The target is the flagellar protein FlbD from Alicyclobacillus.

Target sequence: MIRVTRLKGSELWLNPLLVETIEATPDTVITMANGHKYVVVEDPGVITSKLIDIYRQIGLTRAVVQQEDRP

Starting minibinder sequence: SKREIRELLKYLRRLRRIFRKRDPKDFKEMRRLIKELKRVAKSPENIMKVERLIERIQFYIKDPSPSRRVVVLERLEDFIEDLEAKLAQ

The two are predicted to dock like this:
């Protein structure tokens, strides 16, 4: 989950695997795969960094499985 | 003042009705309502909120899109809600 902040300051946790687009109009608008749009205070770069961090953690989990030592 | 709040709500509610349409194209009316909002806002807080809202409406007029509509509508709903709460006090 990634945490984002609505215009009035309330928090929203979004599934990073379902984020479709991120736009600046000039406010940041996140469009989810189901078509729902959220207006958030974070800049698109901040949201993108959160997404990248999640994707890297998923990759690291797969690498741990390969550490098993076999002759 | 409550008189300022009532005048702001009058024009904000008209803008909300316009932007609740699926493809708002009443640009002449949008520009007229912006002018009225600028004239009516007196308190520093309301002036600032009006200026930010006007900027978003002008971006929409220049390049209409679903995302820009949602930005304007959310800012309108938030502003109206705050003013209605103050009027009820």
């Amino acid at each position: 989950m990634i945490r984002v902040t609505r215009l009035k300051g309330s928090e929203l946790w979004l599934n990073p695997l379902l984020v479709e687009t991120i736009e600046a109009t000039p406010d940041t608008v996140i469009t989810m795969a189901n078509g729902h749009k959220y207006v958030v205070v974070e800049d698109p770069g901040v949201i993108t960094s959160k997404l990248i961090d999640i994707y890297r953690q998923i990759g690291l989990t797969r690498a741990v499985v390969q550490q098993e030592d076999r002759p | 003042s409550k008189r300022e709040i009532r005048e702001l709500l009058k024009y904000l509610r008209r803008l909300r009705r316009i932007f609740r349409k699926r493809d708002p194209k009443d640009f002449k009316e949008m520009r007229r309502l912006i002018k009225e909002l600028k004239r009516v806002a007196k308190s520093p807080e309301n002036i600032m909120k009006v200026e930010r809202l006007i900027e978003r409406i002008q971006f929409y007029i220049k390049d209409p899109s679903p995302s820009r509509r949602v930005v304007v509508l959310e800012r309108l709903e938030d502003f109206i809600e705050d003013l209605e709460a103050k009027l009820a006090q």

All structures and binding effects described here are computed estimates, which only experiments could confirm.

What happens when the binder's serine 67 is changed to alanine and its aspartate 78 to glutamate? The mutant ranks worse than its parent, the starting design. Ser67, on helix 4, hydrogen-bonds to the target's Glu23 and Lys37. Alanine keeps a contact with target Val29 but has no hydroxyl to make those bonds. Glu78 still touches target Lys8, while the binder's Asp82 loses its salt bridge to that lysine. Either polar loss could explain the drop.

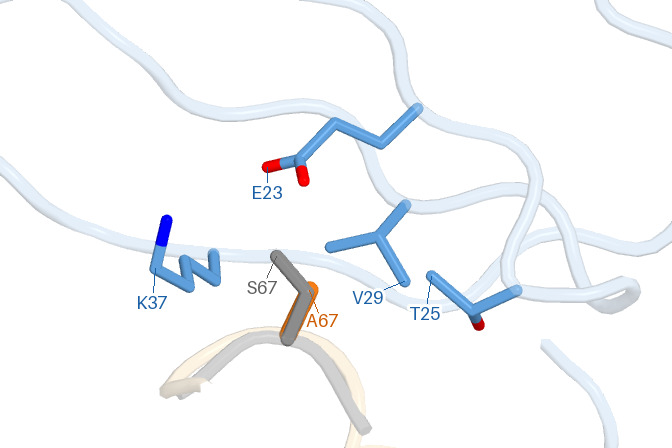
Serine 67 to alanine near target Glu23, Val29 and Lys37, with the old side chain gray, the new one orange and target residues blue. Only one of the repeated predictions is pictured each time, with dashes for its possible hydrogen bonds; the text counts only contacts that most of the models share.

How does the binder respond to valine 70 to tryptophan with valine 71 to leucine? Predicted binding is greatly reduced, and the mutant cannot be placed reliably on the target. In the parent, Val70 lies against target Lys37, and Val71 against target Asp27 and Val39. Both replacements are larger, so crowding along helix 4 is a plausible cause.

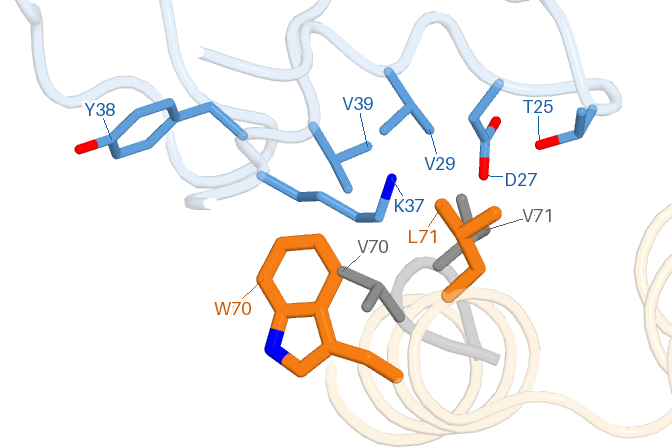
Valine 70 to tryptophan and valine 71 to leucine, with target Asp27, Val29, Lys37 and Val39.

What comes of changing the binder's lysine 25 to arginine and serine 67 to asparagine? This mutant is favored by the calculation and becomes the parent. Binder position 25, in a loop, makes no lasting contact with the target in either form. Asn67 keeps the hydrogen bonds to target Glu23 and Lys37 and the contact with Val29. An amide can donate and accept hydrogen bonds at once, which may suit this acid and base, though the contacts alone do not explain the gain.

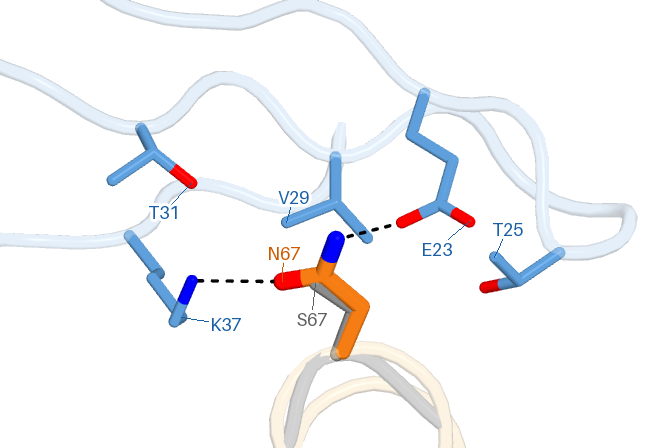
Serine 67 to asparagine, with target Glu23, Val29 and Lys37.

What is the effect of arginine 68 to methionine with aspartate 78 to tyrosine? The pair is predicted to weaken binding sharply. Met68 still meets target Thr25 and Tyr78 still meets target Lys8, but both positions are now uncharged, and the binder's Asp82 no longer pairs with Lys8. An aromatic ring may be a poor substitute for an acid beside that lysine.

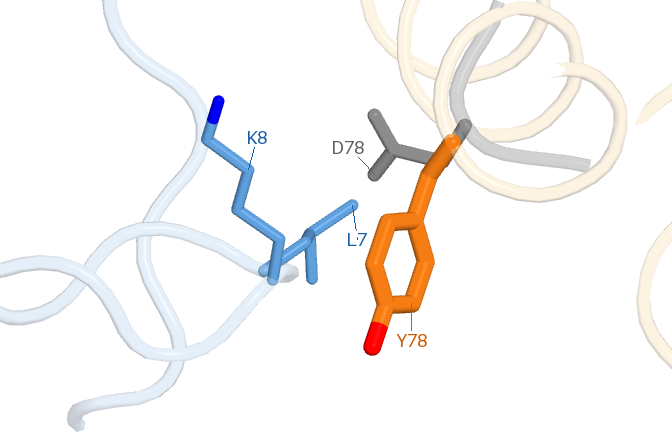
Aspartate 78 to tyrosine, with target Leu7 and Lys8.

How does a mutant with proline 66 to glutamine and glutamate 74 to phenylalanine fare? It is expected to be a weaker binder. Position 66 only grazes target Lys37, before and after. Glu74 touches target Val39, whereas Phe74 touches Leu7 instead. The salt bridge to target Lys8 also passes from the binder's Asp82 to Asp78. These are exchanges of contacts, and they leave the cause unclear.

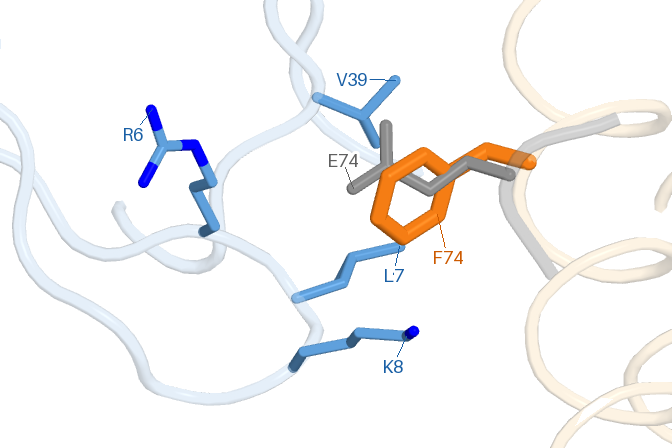
Glutamate 74 to phenylalanine, with target Leu7, Lys8 and Val39.

What do phenylalanine 59 to alanine and asparagine 67 to isoleucine do together? They are strongly disfavored, and no dependable bound arrangement emerges. In the parent, Phe59 on helix 3 rests against target Pro26, and Asn67 links target Glu23 and Lys37. Alanine offers little surface to cover a proline, and isoleucine's side chain cannot hydrogen-bond, so two separate footholds may be compromised.

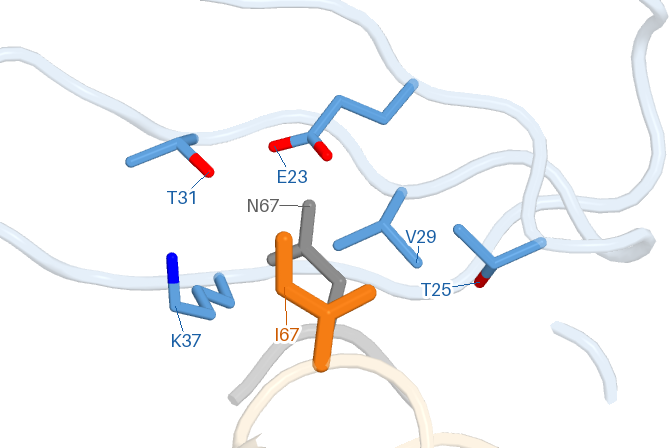
Asparagine 67 to isoleucine, with target Glu23, Val29 and Lys37.

Where does phenylalanine 59 to tyrosine, combined with aspartate 78 to glutamate, leave the design? It ranks worse than the parent. Tyr59 keeps the contact with target Pro26 and Glu78 the one with target Lys8, but the binder's Asp82 loses its salt bridge. The same loss accompanied Glu78 earlier, suggesting that the longer acid disturbs the arrangement around Lys8. The tyrosine may contribute too.

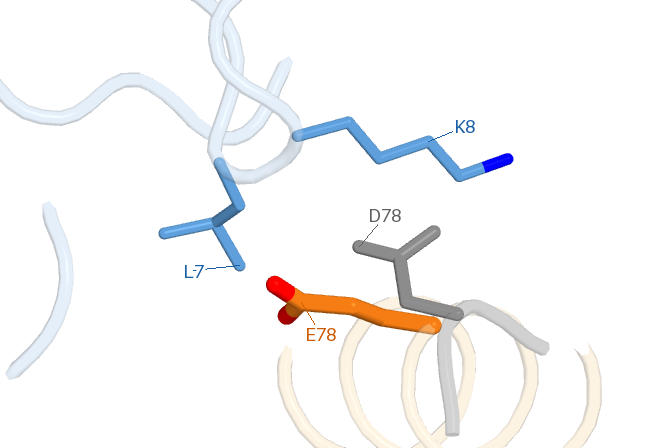
Aspartate 78 to glutamate, with target Leu7 and Lys8.

What follows from arginine 68 to histidine and arginine 75 to asparagine? Predicted binding falls steeply. Arg75 both lies against target Leu7 and forms a salt bridge with target Asp27, while the short, neutral Asn75 manages only a hydrogen bond to Asp27. His68 still touches target Thr25. Elsewhere, the binder's Val71 loses target Val39 and its Asp82 loses the bridge to Lys8, so the disturbance appears to spread along helix 4.

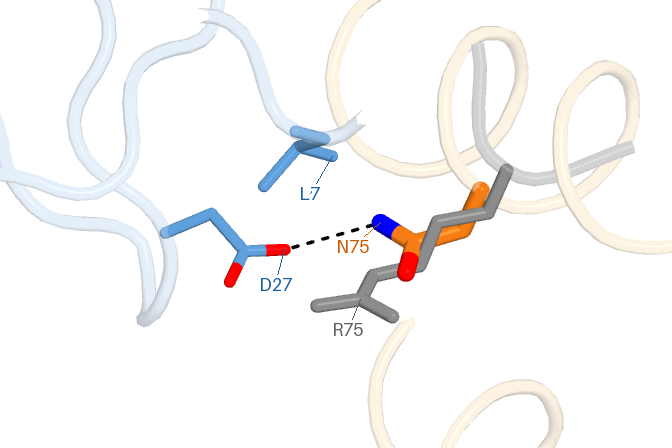
Arginine 75 to asparagine, with target Leu7 and Asp27.

How does the calculation treat asparagine 67 to glutamate with aspartate 82 to asparagine? It disfavors them heavily. Glu67 gains a salt bridge to target Lys37 but brings a negative charge close to target Glu23, where the neutral amide bonded to both. Asn82 gives up the salt bridge to target Lys8 and finds no stable partner. Repulsion at one site and lost attraction at the other probably outweigh the new bridge.

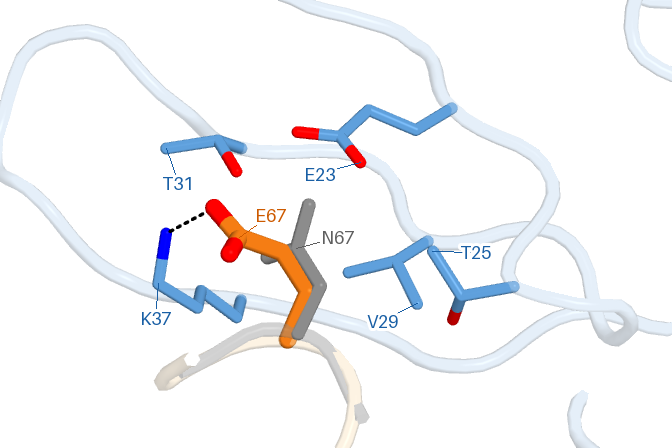
Asparagine 67 to glutamate, with target Glu23, Val29 and Lys37.

What if asparagine 67 goes to glutamine and arginine 68 to histidine? The mutant is expected to be a much weaker binder, and its position on the target is uncertain. Glutamine keeps the amide but adds a carbon, perhaps overshooting target Glu23 and Lys37. Histidine is shorter than the arginine that lay against target Thr25 and is mostly uncharged, so it could equally be responsible.

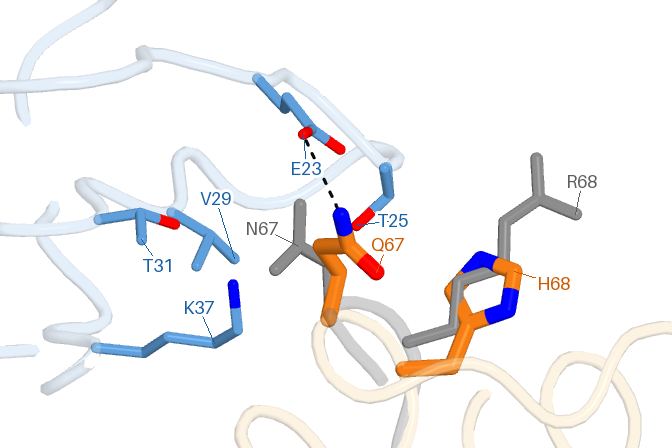
Asparagine 67 to glutamine and arginine 68 to histidine, with target Glu23, Thr25, Val29 and Lys37.

What is predicted for arginine 75 to lysine with aspartate 82 to histidine? Predicted binding is reduced. Lys75 stays against target Leu7 but loses the salt bridge to Asp27, so a positive charge alone does not seem to replace arginine's broad guanidinium group. His82 loses the bridge to target Lys8. The binder's Arg56 also shifts its packing from target Pro26 to Asp27.

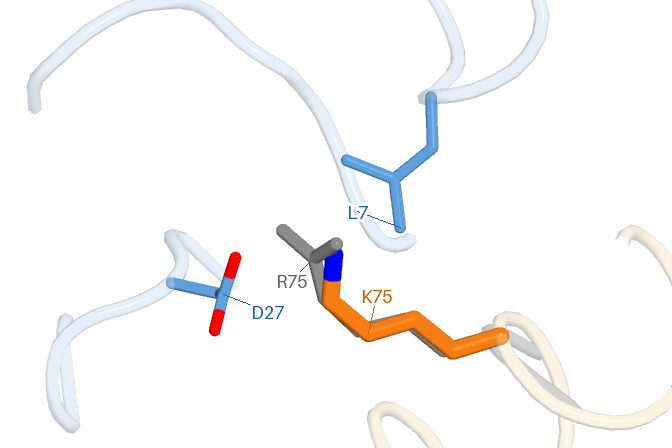
Arginine 75 to lysine, with target Leu7 and Asp27.

How do isoleucine 57 to threonine and phenylalanine 59 to isoleucine, both on helix 3, affect the design? Predicted binding is improved, and this mutant takes over as the parent. Position 57 has no persistent target contact with either residue. Ile59 sits against target Pro26 as Phe59 did, so that contact does not need an aromatic ring. The branched side chain may fit the proline better, but the contacts cannot assign the gain to either mutation.

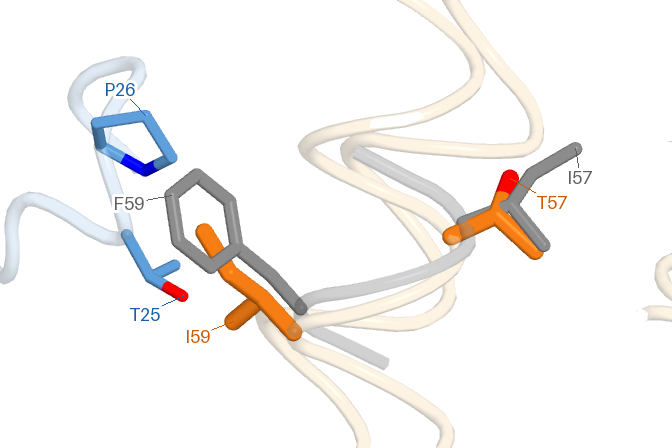
Isoleucine 57 to threonine and phenylalanine 59 to isoleucine, with target Thr25 and Pro26.

What results from lysine 49 to tyrosine with arginine 56 to lysine? The mutant ranks far worse. Binder position 49 has no regular contact with the target before or after. Lys56 keeps the salt bridge to target Asp27 but loses Arg56's contact with Pro26, and the binder's Ile59 comes away from Pro26 too. Binder Glu74 gains a salt bridge to target Arg6, which apparently cannot make up for uncovering the proline.

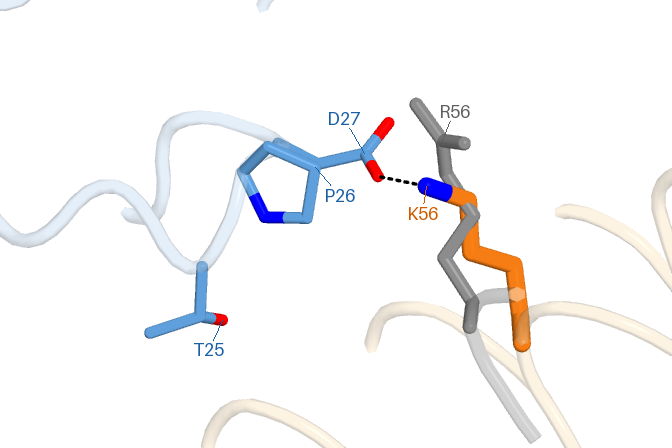
Arginine 56 to lysine, with target Pro26 and Asp27.

What about asparagine 67 to arginine together with glutamate 81 to tryptophan? These mutations are predicted to weaken binding severely, and the calculation finds no trustworthy placement for the mutant. Arginine would put a long, positive side chain near target Lys37, where the compact Asn67 fitted. Tryptophan cannot make Glu81's salt bridge to target Lys8. Either could unsettle helix 4.

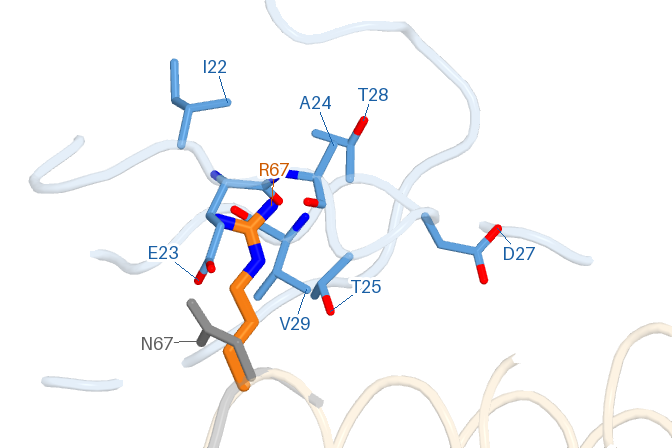
Asparagine 67 to arginine, overlaid on the parent's pose, with target Glu23, Thr25 and Val29.

How does arginine 56 to glutamine, paired with arginine 68 to lysine, compare with the parent? It is expected to bind much more weakly. Gln56 reduces the salt bridge with target Asp27 to a hydrogen bond and no longer touches Pro26. Lys68 keeps both the positive charge and the contact with target Thr25. The visible losses are at position 56, although the lysine may share the blame.

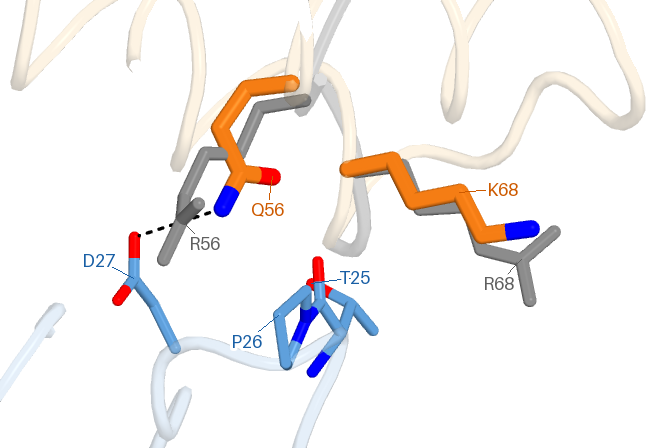
Arginine 56 to glutamine and arginine 68 to lysine, with target Thr25, Pro26 and Asp27.

What happens with glutamate 74 to threonine and glutamate 77 to asparagine? The pair is predicted to strengthen binding, and both mutations pass into the new parent. Glu74 touches target Leu7 and Val39 in this comparison, while Thr74 touches only Val39. Position 77 makes no sustained target contact either way. No contact is gained, so the benefit may come from removing a charge beside nonpolar residues, or from easing repulsion among the acids of helix 4.

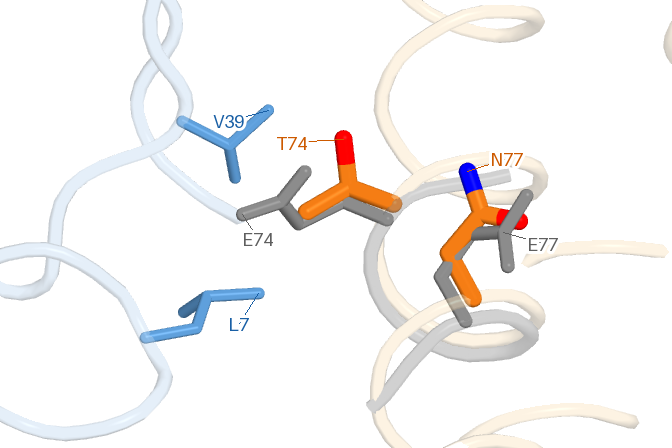
Glutamate 74 to threonine and glutamate 77 to asparagine, with target Leu7 and Val39.

What is the outcome of arginine 68 to threonine with threonine 74 to leucine? Predicted binding is sharply reduced. Leu74 adds target Leu7 to the existing Val39 contact, and Thr68 still meets target Thr25, but the binder's Val70 loses target Val29. The larger leucine may shift the helix, or the loss of Arg68 may outweigh the added nonpolar contact.

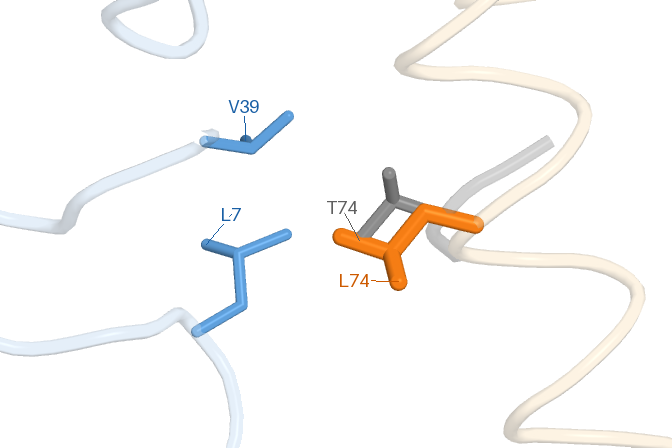
Threonine 74 to leucine, with target Leu7 and Val39.

How do arginine 68 to tyrosine and valine 70 to leucine perform? The mutant ranks far below the parent. Tyr68 remains against target Thr25. Leu70 keeps target Lys37 but trades Val29 for Val39, which may mean that a larger side chain sits differently on the target's strands. Once again a large drop accompanies the loss of Arg68, though its contact with Thr25 does not reveal why.

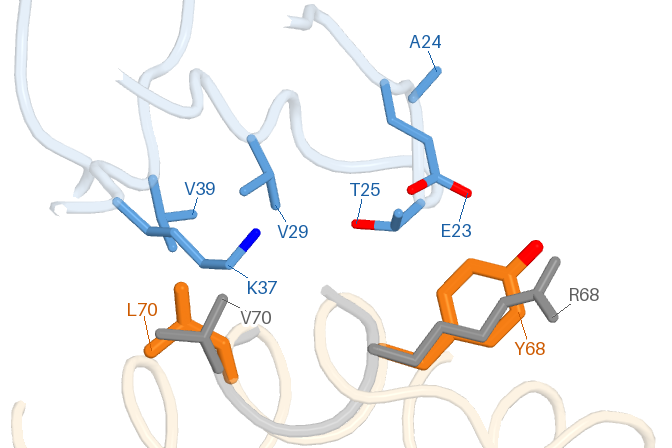
Arginine 68 to tyrosine and valine 70 to leucine, with target Thr25, Val29, Lys37 and Val39.

The best design overall carries lysine 25 to arginine, isoleucine 57 to threonine, phenylalanine 59 to isoleucine, serine 67 to asparagine, glutamate 74 to threonine and glutamate 77 to asparagine. It ranks far better than the starting design, and its interface is predicted with confidence.

Final sequence: SKREIRELLKYLRRLRRIFRKRDPRDFKEMRRLIKELKRVAKSPENIMKVERLIERTQIYIKDPSPNRRVVVLTRLNDFIEDLEAKLAQ

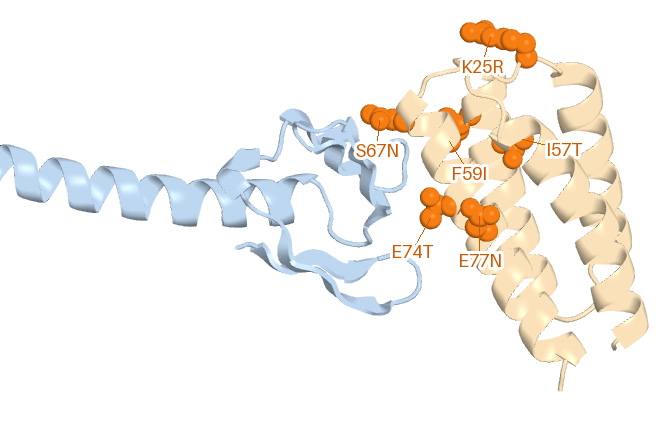
The whole final complex, with the target pale blue, the binder pale orange and the side chains that differ from the start as orange spheres.

The predictions favor a binder that holds the target's Pro26 and Asp27 loop from two helices. Binder Arg56 and Arg75 each pair with Asp27 while lying against Pro26 and Leu7 respectively, and a nonpolar Ile59 also covers Pro26. Arg68 sits by target Thr25, and every mutant replacing it ranks far worse. Along the target's strands, compact side chains are preferred: a neutral, hydrogen-bonding Asn67 between Glu23 and Lys37, Val70 against Val29 and Lys37, and Val71 and Thr74 against Val39. Target Lys8 is best served by the binder's acidic Asp78, Glu81 and Asp82.

The calculation disfavors mutants that replace those arginines, even with lysine, put a charged, long or nonpolar residue at 67, add bulk at 70, 71 or 74, or alter the acids around Lys8. Because the mutations all come in pairs, these preferences are inferences rather than isolated effects.